The target is a Pseudomonas protein of the antibiotic biosynthesis monooxygenase family, and the sequence here may be just one domain of it. The site is a surface where helices lie beside beta strands, and the binder is a nanobody.

Target sequence: MHINAINTLEVRFAEEPDDSFEQRLAVYRERFEAEQGCVGFSVSRSQLEPHLWLLTGHWANAAQMTEHFHTEGMTELVRELVEYQASVNFASFSKVITED

Starting nanobody: QVQLVESGGGLVQPGGSLRLSCAASGSDFGFPRMGWYRQAPGKQRELVAHILIFGTTNYADSVKGRFTISRDNAKNTVYLQMNSLKPEDTAVYYCNENRGSFRLNADEPDGENSSWGQGTQVTVSS

Backbone model:
Amino acid sequence: MHINAINTLEVRFAEEPDDSFEQRLAVYRERFEAEQGCVGFSVSRSQLEPHLWLLTGHWANAAQMTEHFHTEGMTELVRELVEYQASVNFASFSKVITED
Amino acid sequence: QVQLVESGGGLVQPGGSLRLSCAASGSDFGFPRMGWYRQAPGKQRELVAHILIFGTTNYADSVKGRFTISRDNAKNTVYLQMNSLKPEDTAVYYCNENRGSFRLNADEPDGENSSWGQGTQVTVSS
């Protein structure tokens, strides 16, 4: 399955999140990866800035990525990030170079 | 190219209600942030409300409790329900969208990287 759209949440926490939040992120990842058109969803932490995290969704197309934005799971995740008082930057991207 | 089509403005008495609509088209990535701004004669354009694709809303203090923003994601349409209207709500109301990157927890909307509708007049007078 080819990736043609990508969304990111760049998250800078004021204080490092606790283990229970990391466990909930794993549950969010599983939910999102079960959505139609999701090729993968990753949660990464900066190697040098432990409060800086990057959540990345990889989608087959822009329409499926956009449908993801309306899901209860995404709404819940965004609400939790706001409650952590994180600085969150949202972005989305198209694929420039297509896979063979 | 993004197009924004506003409707629903008009003349109403104090205490009345109006519902504004703004239909957006022309983006393959949807419209992650949409909102309403207003400009009264001789004043700067100010935020009324915005709504993120994730459902998060933000309102100007002057309209909290009276105005409700909502969106229909299938139609890429945002609505502003305006209740208990006051003469000071008189303005041209502009639909706005921002498809670029944005900060979710910003206290004020970013208006610099956005597309604007043509505006719809709302007049509240006795």
């Amino acid at each position: 399955m080819h990736i043609n759209a990508i969304n990111t949440l760049e998250v800078r926490f004021a204080e490092e999140p606790d283990d229970s939040f990391e466990q909930r992120l794993a549950v969010y990842r599983e939910r999102f990866e079960a959505e139609q058109g999701c090729v993968g969803f990753s949660v990464s932490r900066s190697q040098l800035e432990p409060h800086l995290w990057l959540l990345t969704g990889h989608w087959a197309n822009a329409a499926q990525m956009t449908e993801h934005f309306h899901t209860e799971g995404m709404t819940e995740l965004v609400r939790e990030l706001v409650e952590y008082q994180a600085s969150v930057n949202f972005a989305s991207f198209s694929k420039v170079i297509t896979e063979d | 190219q993004v197009q924004l089509v506003e409707s629903g403005g008009g003349l109403v008495q104090p205490g009345g209600s109006l519902r504004l609509s703004c239909a957006a088209s022309g983006s393959d990535f949807g419209f992650p942030r949409m909102g309403w701004y207003r400009q009264a004669p001789g004043k700067q354009r100010e935020l009324v409300a915005h709504i993120l694709i994730f459902g998060t809303t933000n309102y100007a203090d002057s309209v909290k409790g009276r105005f409700t923003i909502s969106r229909d994601n299938a139609k890429n349409t945002v609505y502003l329900q305006m209740n208990s209207l006051k003469p000071e709500d008189t303005a041209v109301y502009y639909c706005n969208e921002n498809r670029g990157s944005f900060r979710l927890n910003a206290d004020e909307p970013d208006g610099e990287n956005s597309s604007w509708g043509q505006g719809t007049q709302v007049t509240v007078s006795s």

Every structure and every effect on binding described here comes from computation, not experiment. Numbering is sequential along each chain and follows no antibody scheme. Mutations are always in the binder, and the residues they contact are the target's. Each mutant is compared with the parent, the best design so far.

Q: Phe54 in CDR2 packs against the target's Phe69, Met74, Val78 and Phe90, with a backbone hydrogen bond to Thr75. Ser101 in CDR3 grazes Asn89, Phe90 and Ala91. Is Phe54Tyr with Ser101Asp a gain or a loss for binding?

A: A predicted loss, with no reliable pose. A hydroxyl may be costly among these nonpolar side chains, but the new charge could also be responsible.

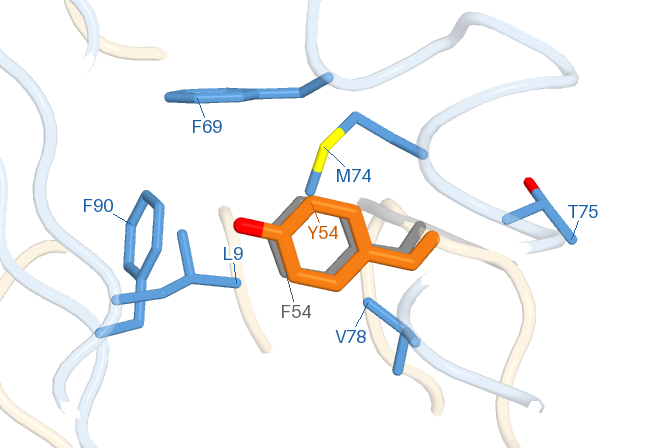
Phe54Tyr near the target's Phe69, Met74, Val78 and Phe90, with the old side chain gray, the new one orange and target residues blue. In every panel, a dashed line is a polar contact in that particular model; a bond that most other predictions lack is treated as absent in the text.

Q: Phe29 in CDR1 rests on the target's Ala62, Phe93 and Ser94. Phe102 in CDR3 packs on Phe90 and pairs with its backbone. What do Phe29His and Phe102His do to affinity?

A: They reduce predicted affinity and leave the pose uncertain. Histidine's smaller, more polar ring may replace the packing poorly at either position.

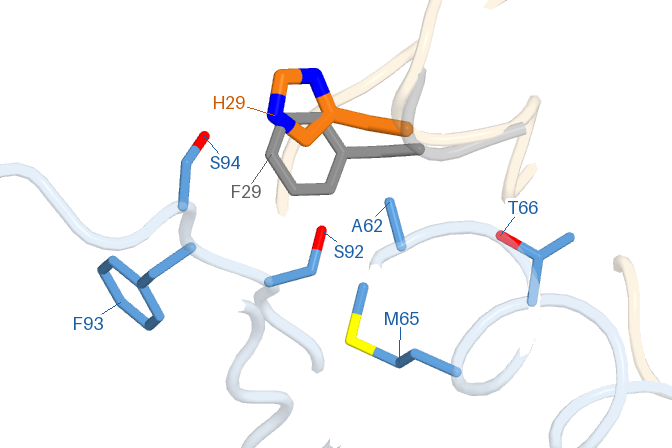
Phe29His, overlaid on the parent's pose, near the target's Ala62, Phe93 and Ser94.

Q: Arg103 in CDR3 only brushes the target's Ser87, Val88 and Asn89. Does Arg103Gln weaken or strengthen the grip?

A: Neither, the modelled grip is essentially unchanged, and the parent stays. Glutamine just brushes Ser87, so the positive charge seems to contribute little.

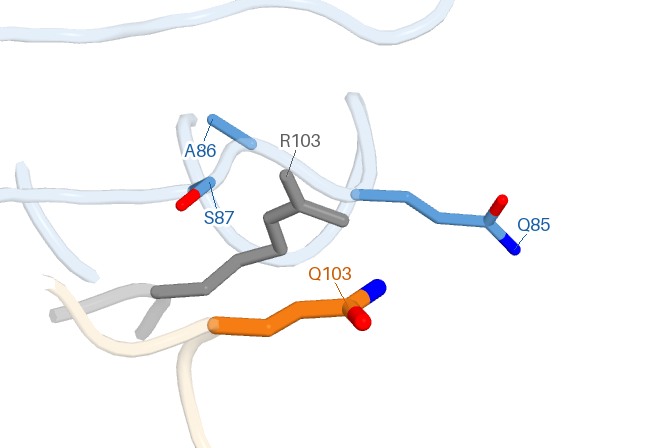
Arg103Gln near the target's Gln85, Ala86 and Ser87, with the parent overlaid on the new pose.

Q: Gly30 in CDR1 lightly touches the target's Thr66, as Gly100 in CDR3 does Phe90. Is Gly30Gln with Gly100Ala a gain or a loss?

A: A computed loss, without a dependable pose. Glycine permits tight turns and close approaches, which either loop may need.

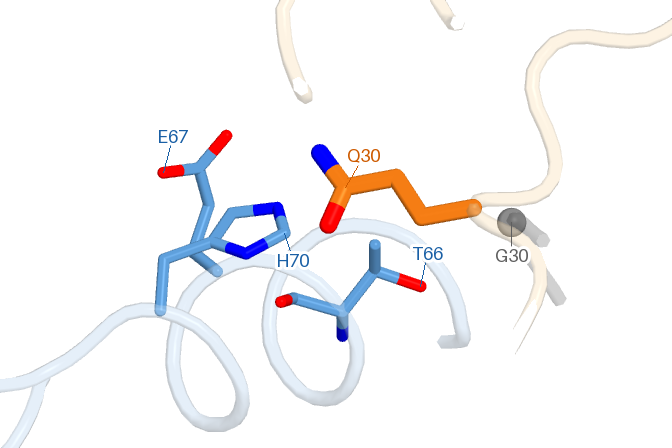
Gly30Gln, overlaid on the parent's pose, near the target's Thr66, Glu67 and His70.

Q: Leu104 in CDR3 packs on the target's Val88 and hydrogen-bonds to it, backbone to backbone. What does Leu104Glu do to affinity?

A: It lowers expected affinity, and no convincing pose emerges. Glutamate can offer the same backbone bond, so the likely trouble is a charge pressed against a hydrophobic surface.

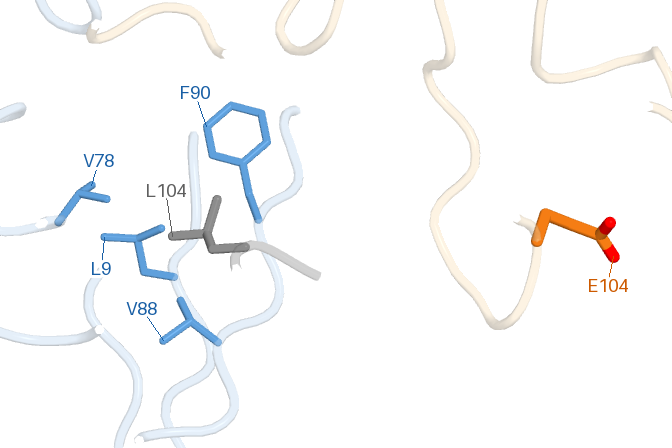
Leu104Glu, overlaid on the parent's pose, near the target's Leu9, Val78, Val88 and Phe90.

Q: Asn98 in CDR3 has no steady contact with the target. Does Asn98Ile weaken or strengthen the grip?

A: It strengthens the predicted grip, and this mutant becomes the parent. Ile98 makes no steady contact either, but the pose shifts. Binder Phe102 moves its packing and backbone pairing from the target's Phe90 to Val88, Leu104 gains Leu81, and Ile53 loses His70. Isoleucine may act indirectly, by changing how CDR3 sits.

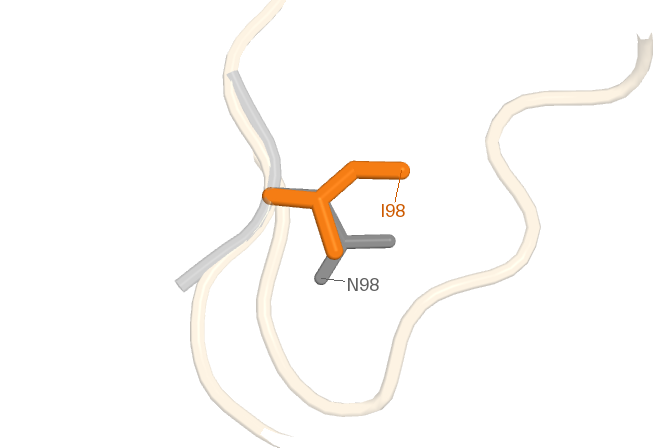
Asn98Ile, with the parent overlaid on the new pose and no target residue close enough to draw.

Q: Gly100 now skims the target's Asn89 and Phe90. Is Gly100Trp a gain or a loss?

A: A large predicted loss, with no trustworthy pose. This single mutation suggests that the loop needs glycine's flexibility or its small size here.

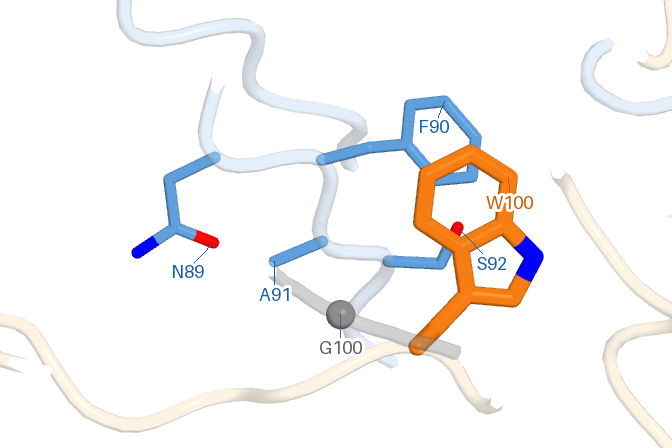
Gly100Trp, overlaid on the parent's pose, near the target's Asn89, Phe90, Ala91 and Ser92.

Q: Phe29 now barely reaches the target's Ser94, while Phe54 still sits among Phe69, Met74, Val78 and Phe90. What do Phe29Tyr and Phe54Leu do to affinity?

A: They sharply reduce computed affinity, and the pose is unreliable. Leucine may fill the pocket less well than a flat ring, though the two mutations cannot be separated.

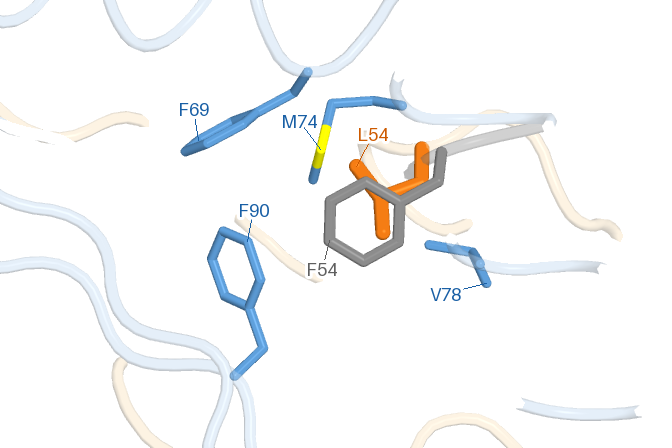
Phe54Leu near the target's Phe69, Met74, Val78 and Phe90.

Q: Phe102 packs on the target's Val88 and pairs with its backbone. Does Phe102Tyr weaken or strengthen the grip?

A: Neither, by prediction, so the parent stays. Tyrosine keeps both interactions, suggesting room for its hydroxyl. Other contacts trade off: for example, binder Phe31 gains the target's Phe69 while Pro32 loses Phe90.

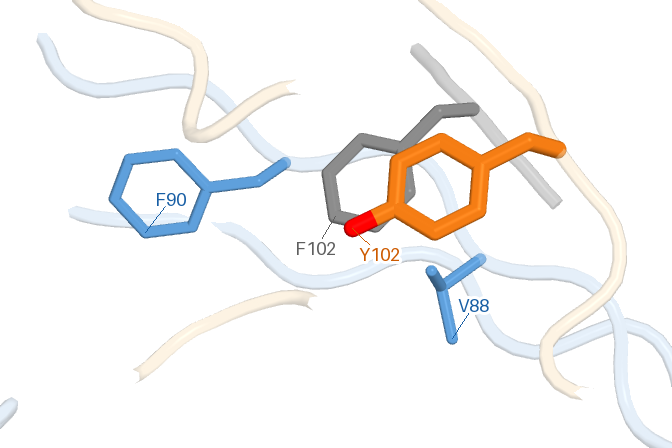
Phe102Tyr beside the target's Val88 and Phe90.

Q: Pro32 in CDR1 packs on the target's Phe90. Thr56 in CDR2 grazes Thr75 and Val78, and Ser101 grazes Val88 and Asn89. Are Pro32Phe, Thr56Ser and Ser101Tyr together a gain or a loss?

A: A heavy modelled loss, with the pose in doubt. Removing proline may loosen CDR1, but any of the three could contribute.

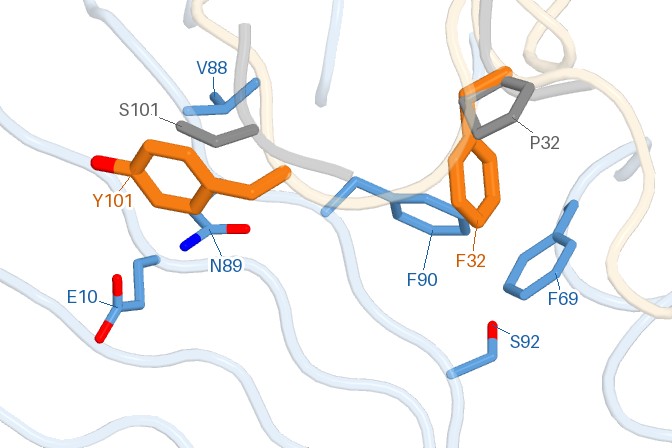
Ser101Tyr and Pro32Phe, overlaid on the parent's pose, near the target's Glu10, Phe69, Asn89 and Phe90.

Q: Ile53 in CDR2 packs on the target's Phe69. Ser101 brushes Val88 and Asn89, and Asn105 in CDR3 brushes Val82 and Gln85. What do Ile53Val, Ser101Gln and Asn105Gln do to affinity?

A: They reduce predicted affinity. Val53 keeps Phe69, Gln101 packs on Ala91, and Gln105 hydrogen-bonds to the backbone of Ala86 and Val88. However, binder Phe102 slides back to Phe90 and Leu104 loses Leu81. Returning to the earlier strand alignment may cost more than the new bonds supply.

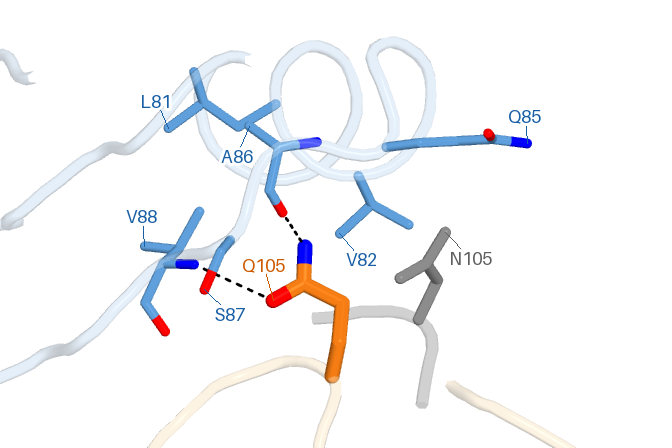
Asn105Gln near the target's Val82, Gln85, Ala86 and Val88.

Q: Pro32 lies on the target's Phe90 and Ile53 on Phe69, while Ser101 hardly meets Val88 and Asn89. Do Pro32Leu, Ile53Phe and Ser101Gly weaken or strengthen the grip?

A: They greatly weaken the expected grip, and no firm pose is found. Losing proline, crowding Phe69 and loosening CDR3 are all possible causes.

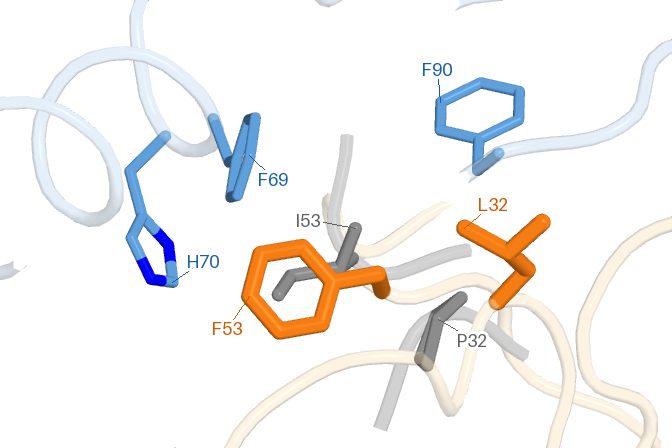
Ile53Phe and Pro32Leu near the target's Phe69, His70 and Phe90.

Q: Ser101 makes only that light contact with the target's Val88 and Asn89, and Asp110 and Gly111 in CDR3 make no steady contact. Are Ser101Trp, Asp110Asn and Gly111Ser a gain or a loss?

A: A large predicted gain, and all three pass into the new parent. Trp101 packs against Glu10, Arg12, Leu52, Ser87, Val88 and Asn89, although binder Leu104 loses Val78. The broad indole plausibly covers strand surface that serine cannot reach. Asn110 and Ser111 still lack steady contacts, but indirect help from them remains possible.

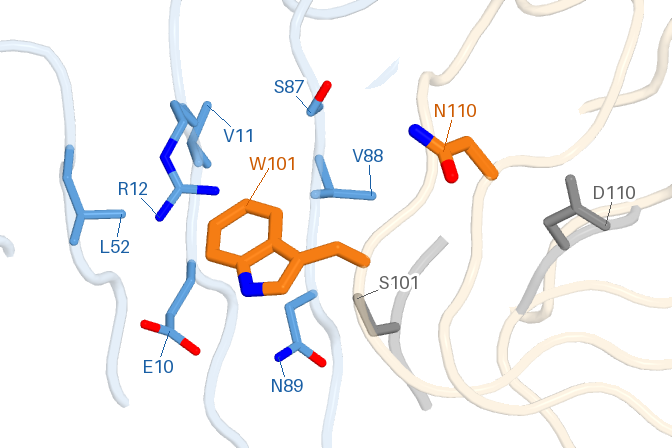
Ser101Trp and Asp110Asn, shown with the target's Glu10, Arg12, Leu52, Ser87, Val88 and Asn89.

Q: Phe29 now packs on the target's Ala62, Met65 and Ser92. Gly100 skims Val88 and Asn89, and Arg103 skims Ala86 and Ser87. What do Phe29Ser, Gly100His and Arg103His do to affinity?

A: They cut computed affinity steeply. His103 hydrogen-bonds to Ser87 and packs on Asn89, but Ser29 barely reaches Thr66, His100 only grazes Phe90, and binder Thr56 loses Val78. Unreplaced packing at position 29 or the loss of glycine may outweigh the new bond.

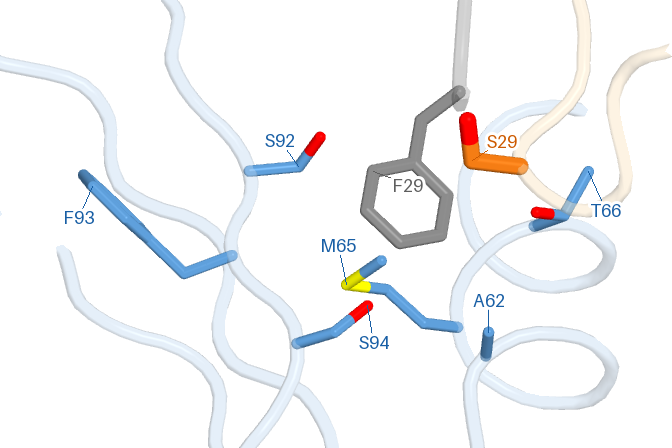
Phe29Ser near the target's Ala62, Met65, Thr66 and Ser92.

Q: Phe54 occupies the pocket of target Phe69, Met74, Val78 and Phe90, and Phe102 holds Val88 by packing and backbone pairing. Do Phe54Met and Phe102Arg weaken or strengthen the grip?

A: They weaken the modelled grip severely, leaving no credible pose. Two rigid rings give way to flexible chains, one charged, which probably suit these nonpolar surfaces less well.

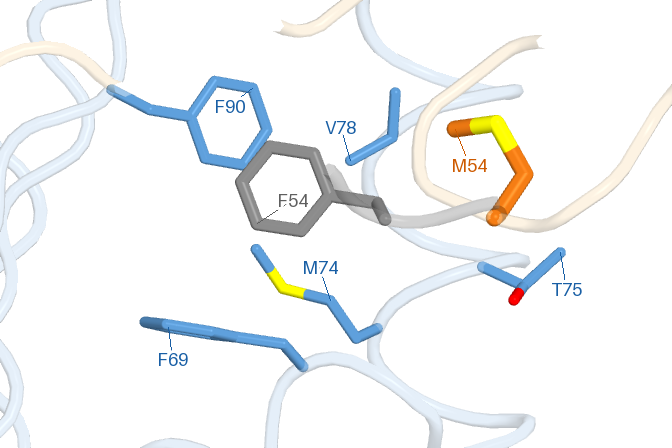
Phe54Met near the target's Phe69, Met74, Val78 and Phe90.

Q: Arg33 in CDR1 has no steady target contact, and Phe54 sits in that same pocket. Is Arg33Tyr with Phe54Trp a gain or a loss?

A: A predicted gain, and both are carried forward. Trp54 keeps the four pocket contacts, adds Leu9 and Val88, and makes a backbone hydrogen bond to Thr75. Binder Leu104 regains Val78. The larger ring probably fills the pocket more completely, though Tyr33, still without steady contact, may also help.

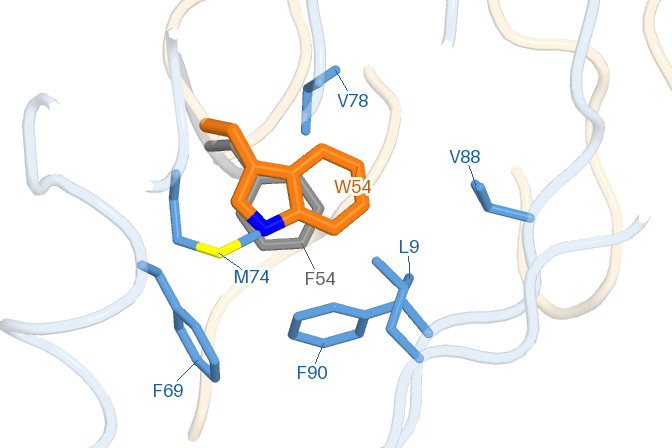
Phe54Trp among the target's Leu9, Phe69, Met74, Val78, Val88 and Phe90.

Q: Phe29 rests on the target's Ala62, Met65 and Ser92, while Arg99 and Ala106 in CDR3 make no steady contact. What do Phe29Asn, Arg99Gln and Ala106Gly do to affinity?

A: They raise expected affinity, and this mutant becomes the parent. Asn29 hydrogen-bonds to the backbone of Phe90 and Ser92, makes a further bond to Ser92, and packs on Phe90 and Ala91. Binder Asn105 gains Val82. An amide can both donate and accept hydrogen bonds, which may suit this strand edge. Gln99 and Gly106 make no steady contact, and their share is unknown.

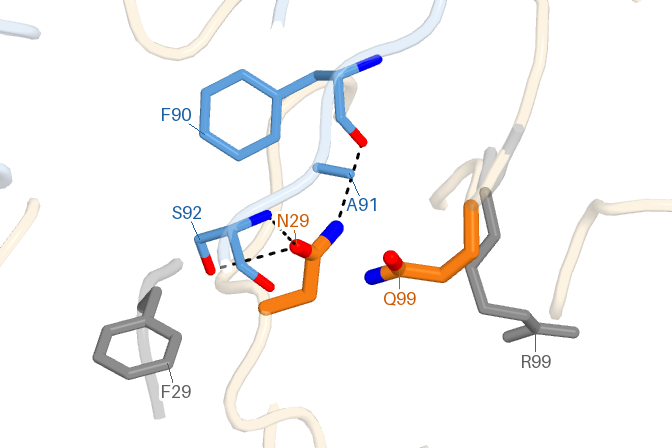
Phe29Asn and Arg99Gln, shown with the target's Phe90, Ala91 and Ser92 and the parent overlaid on the new pose.

Q: Pro32 packs on the target's Phe90. Does Pro32Asp weaken or strengthen the grip?

A: It weakens the predicted grip greatly. Asp32 hardly touches Phe90, and binder Asn29 loses Ala91 and its bonds to Ser92, although Trp101 gains Val11. Proline probably both covers Phe90 and shapes CDR1, consistent with the losses in the mutants carrying phenylalanine or leucine here.

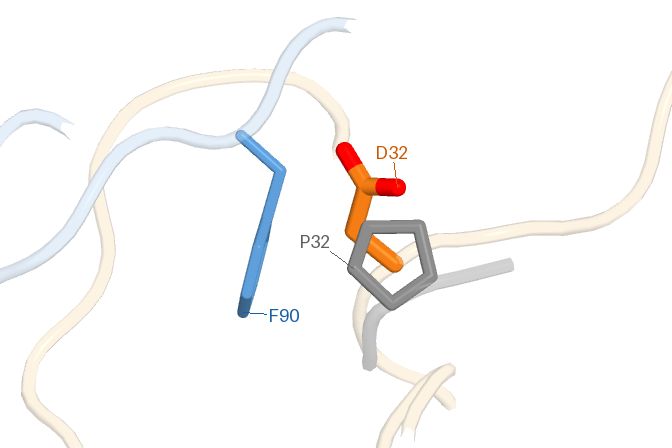
Pro32Asp beside the target's Phe90.

Q: Ile53 packs on the target's Phe69 and Phe90, with a backbone hydrogen bond to His70. Is Ile53Val a gain or a loss?

A: Seemingly neither; the prediction is a wash, and the parent stays. Valine keeps all these contacts, so isoleucine's extra carbon appears dispensable.

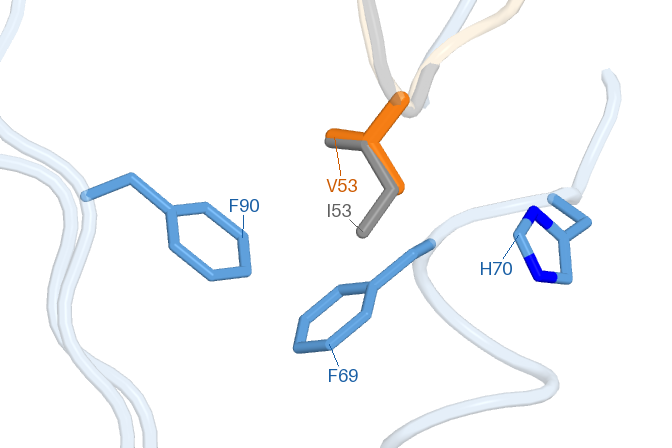
Ile53Val near the target's Phe69, His70 and Phe90.

The best design overall carries Phe29Asn, Arg33Tyr, Phe54Trp, Asn98Ile, Arg99Gln, Ser101Trp, Ala106Gly, Asp110Asn and Gly111Ser. It is predicted to bind far better than the start, with a confidently modelled interface.

Final nanobody: QVQLVESGGGLVQPGGSLRLSCAASGSDNGFPYMGWYRQAPGKQRELVAHILIWGTTNYADSVKGRFTISRDNAKNTVYLQMNSLKPEDTAVYYCNEIQGWFRLNGDEPNSENSSWGQGTQVTVSS

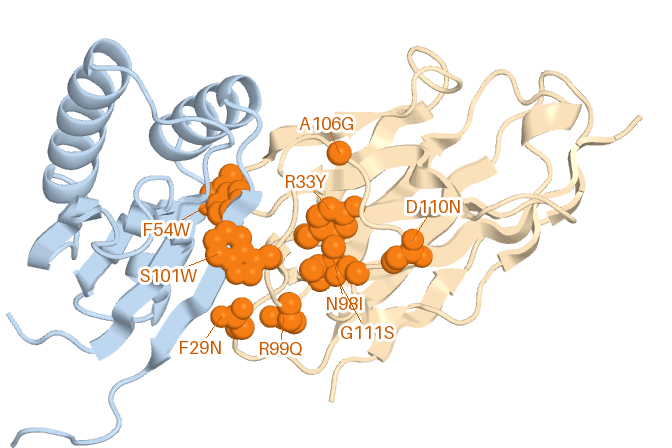
The final complex, with the target pale blue, the binder pale orange and side chains that differ from the start as orange spheres.

For this target, the predictions favor tryptophan at binder position 54, in the hydrophobic pocket around the target's Phe69, Met74, Val78 and Phe90, and at 101, across the strands near Glu10, Arg12 and Asn89. They favor phenylalanine or tyrosine at 102 and leucine at 104, packing on nonpolar side chains while pairing with the backbone of target Val88 and Ala86. Isoleucine at 98 appears to support that alignment indirectly.

In the other loops, they favor asparagine at 29 for hydrogen bonds to the strand edge, proline at 32 against target Phe90, and isoleucine or valine at 53 against Phe69. Framework Asn73 adds a hydrogen bond to the target's His70.

The predictions argue against acidic residues at 32 or 104 and against replacing Gly100. Mutants with tyrosine, leucine or methionine at 54, or histidine or arginine at 102, also fare worse, though always alongside another mutation. Extra hydrogen bonds do not appear to pay when packing elsewhere is lost.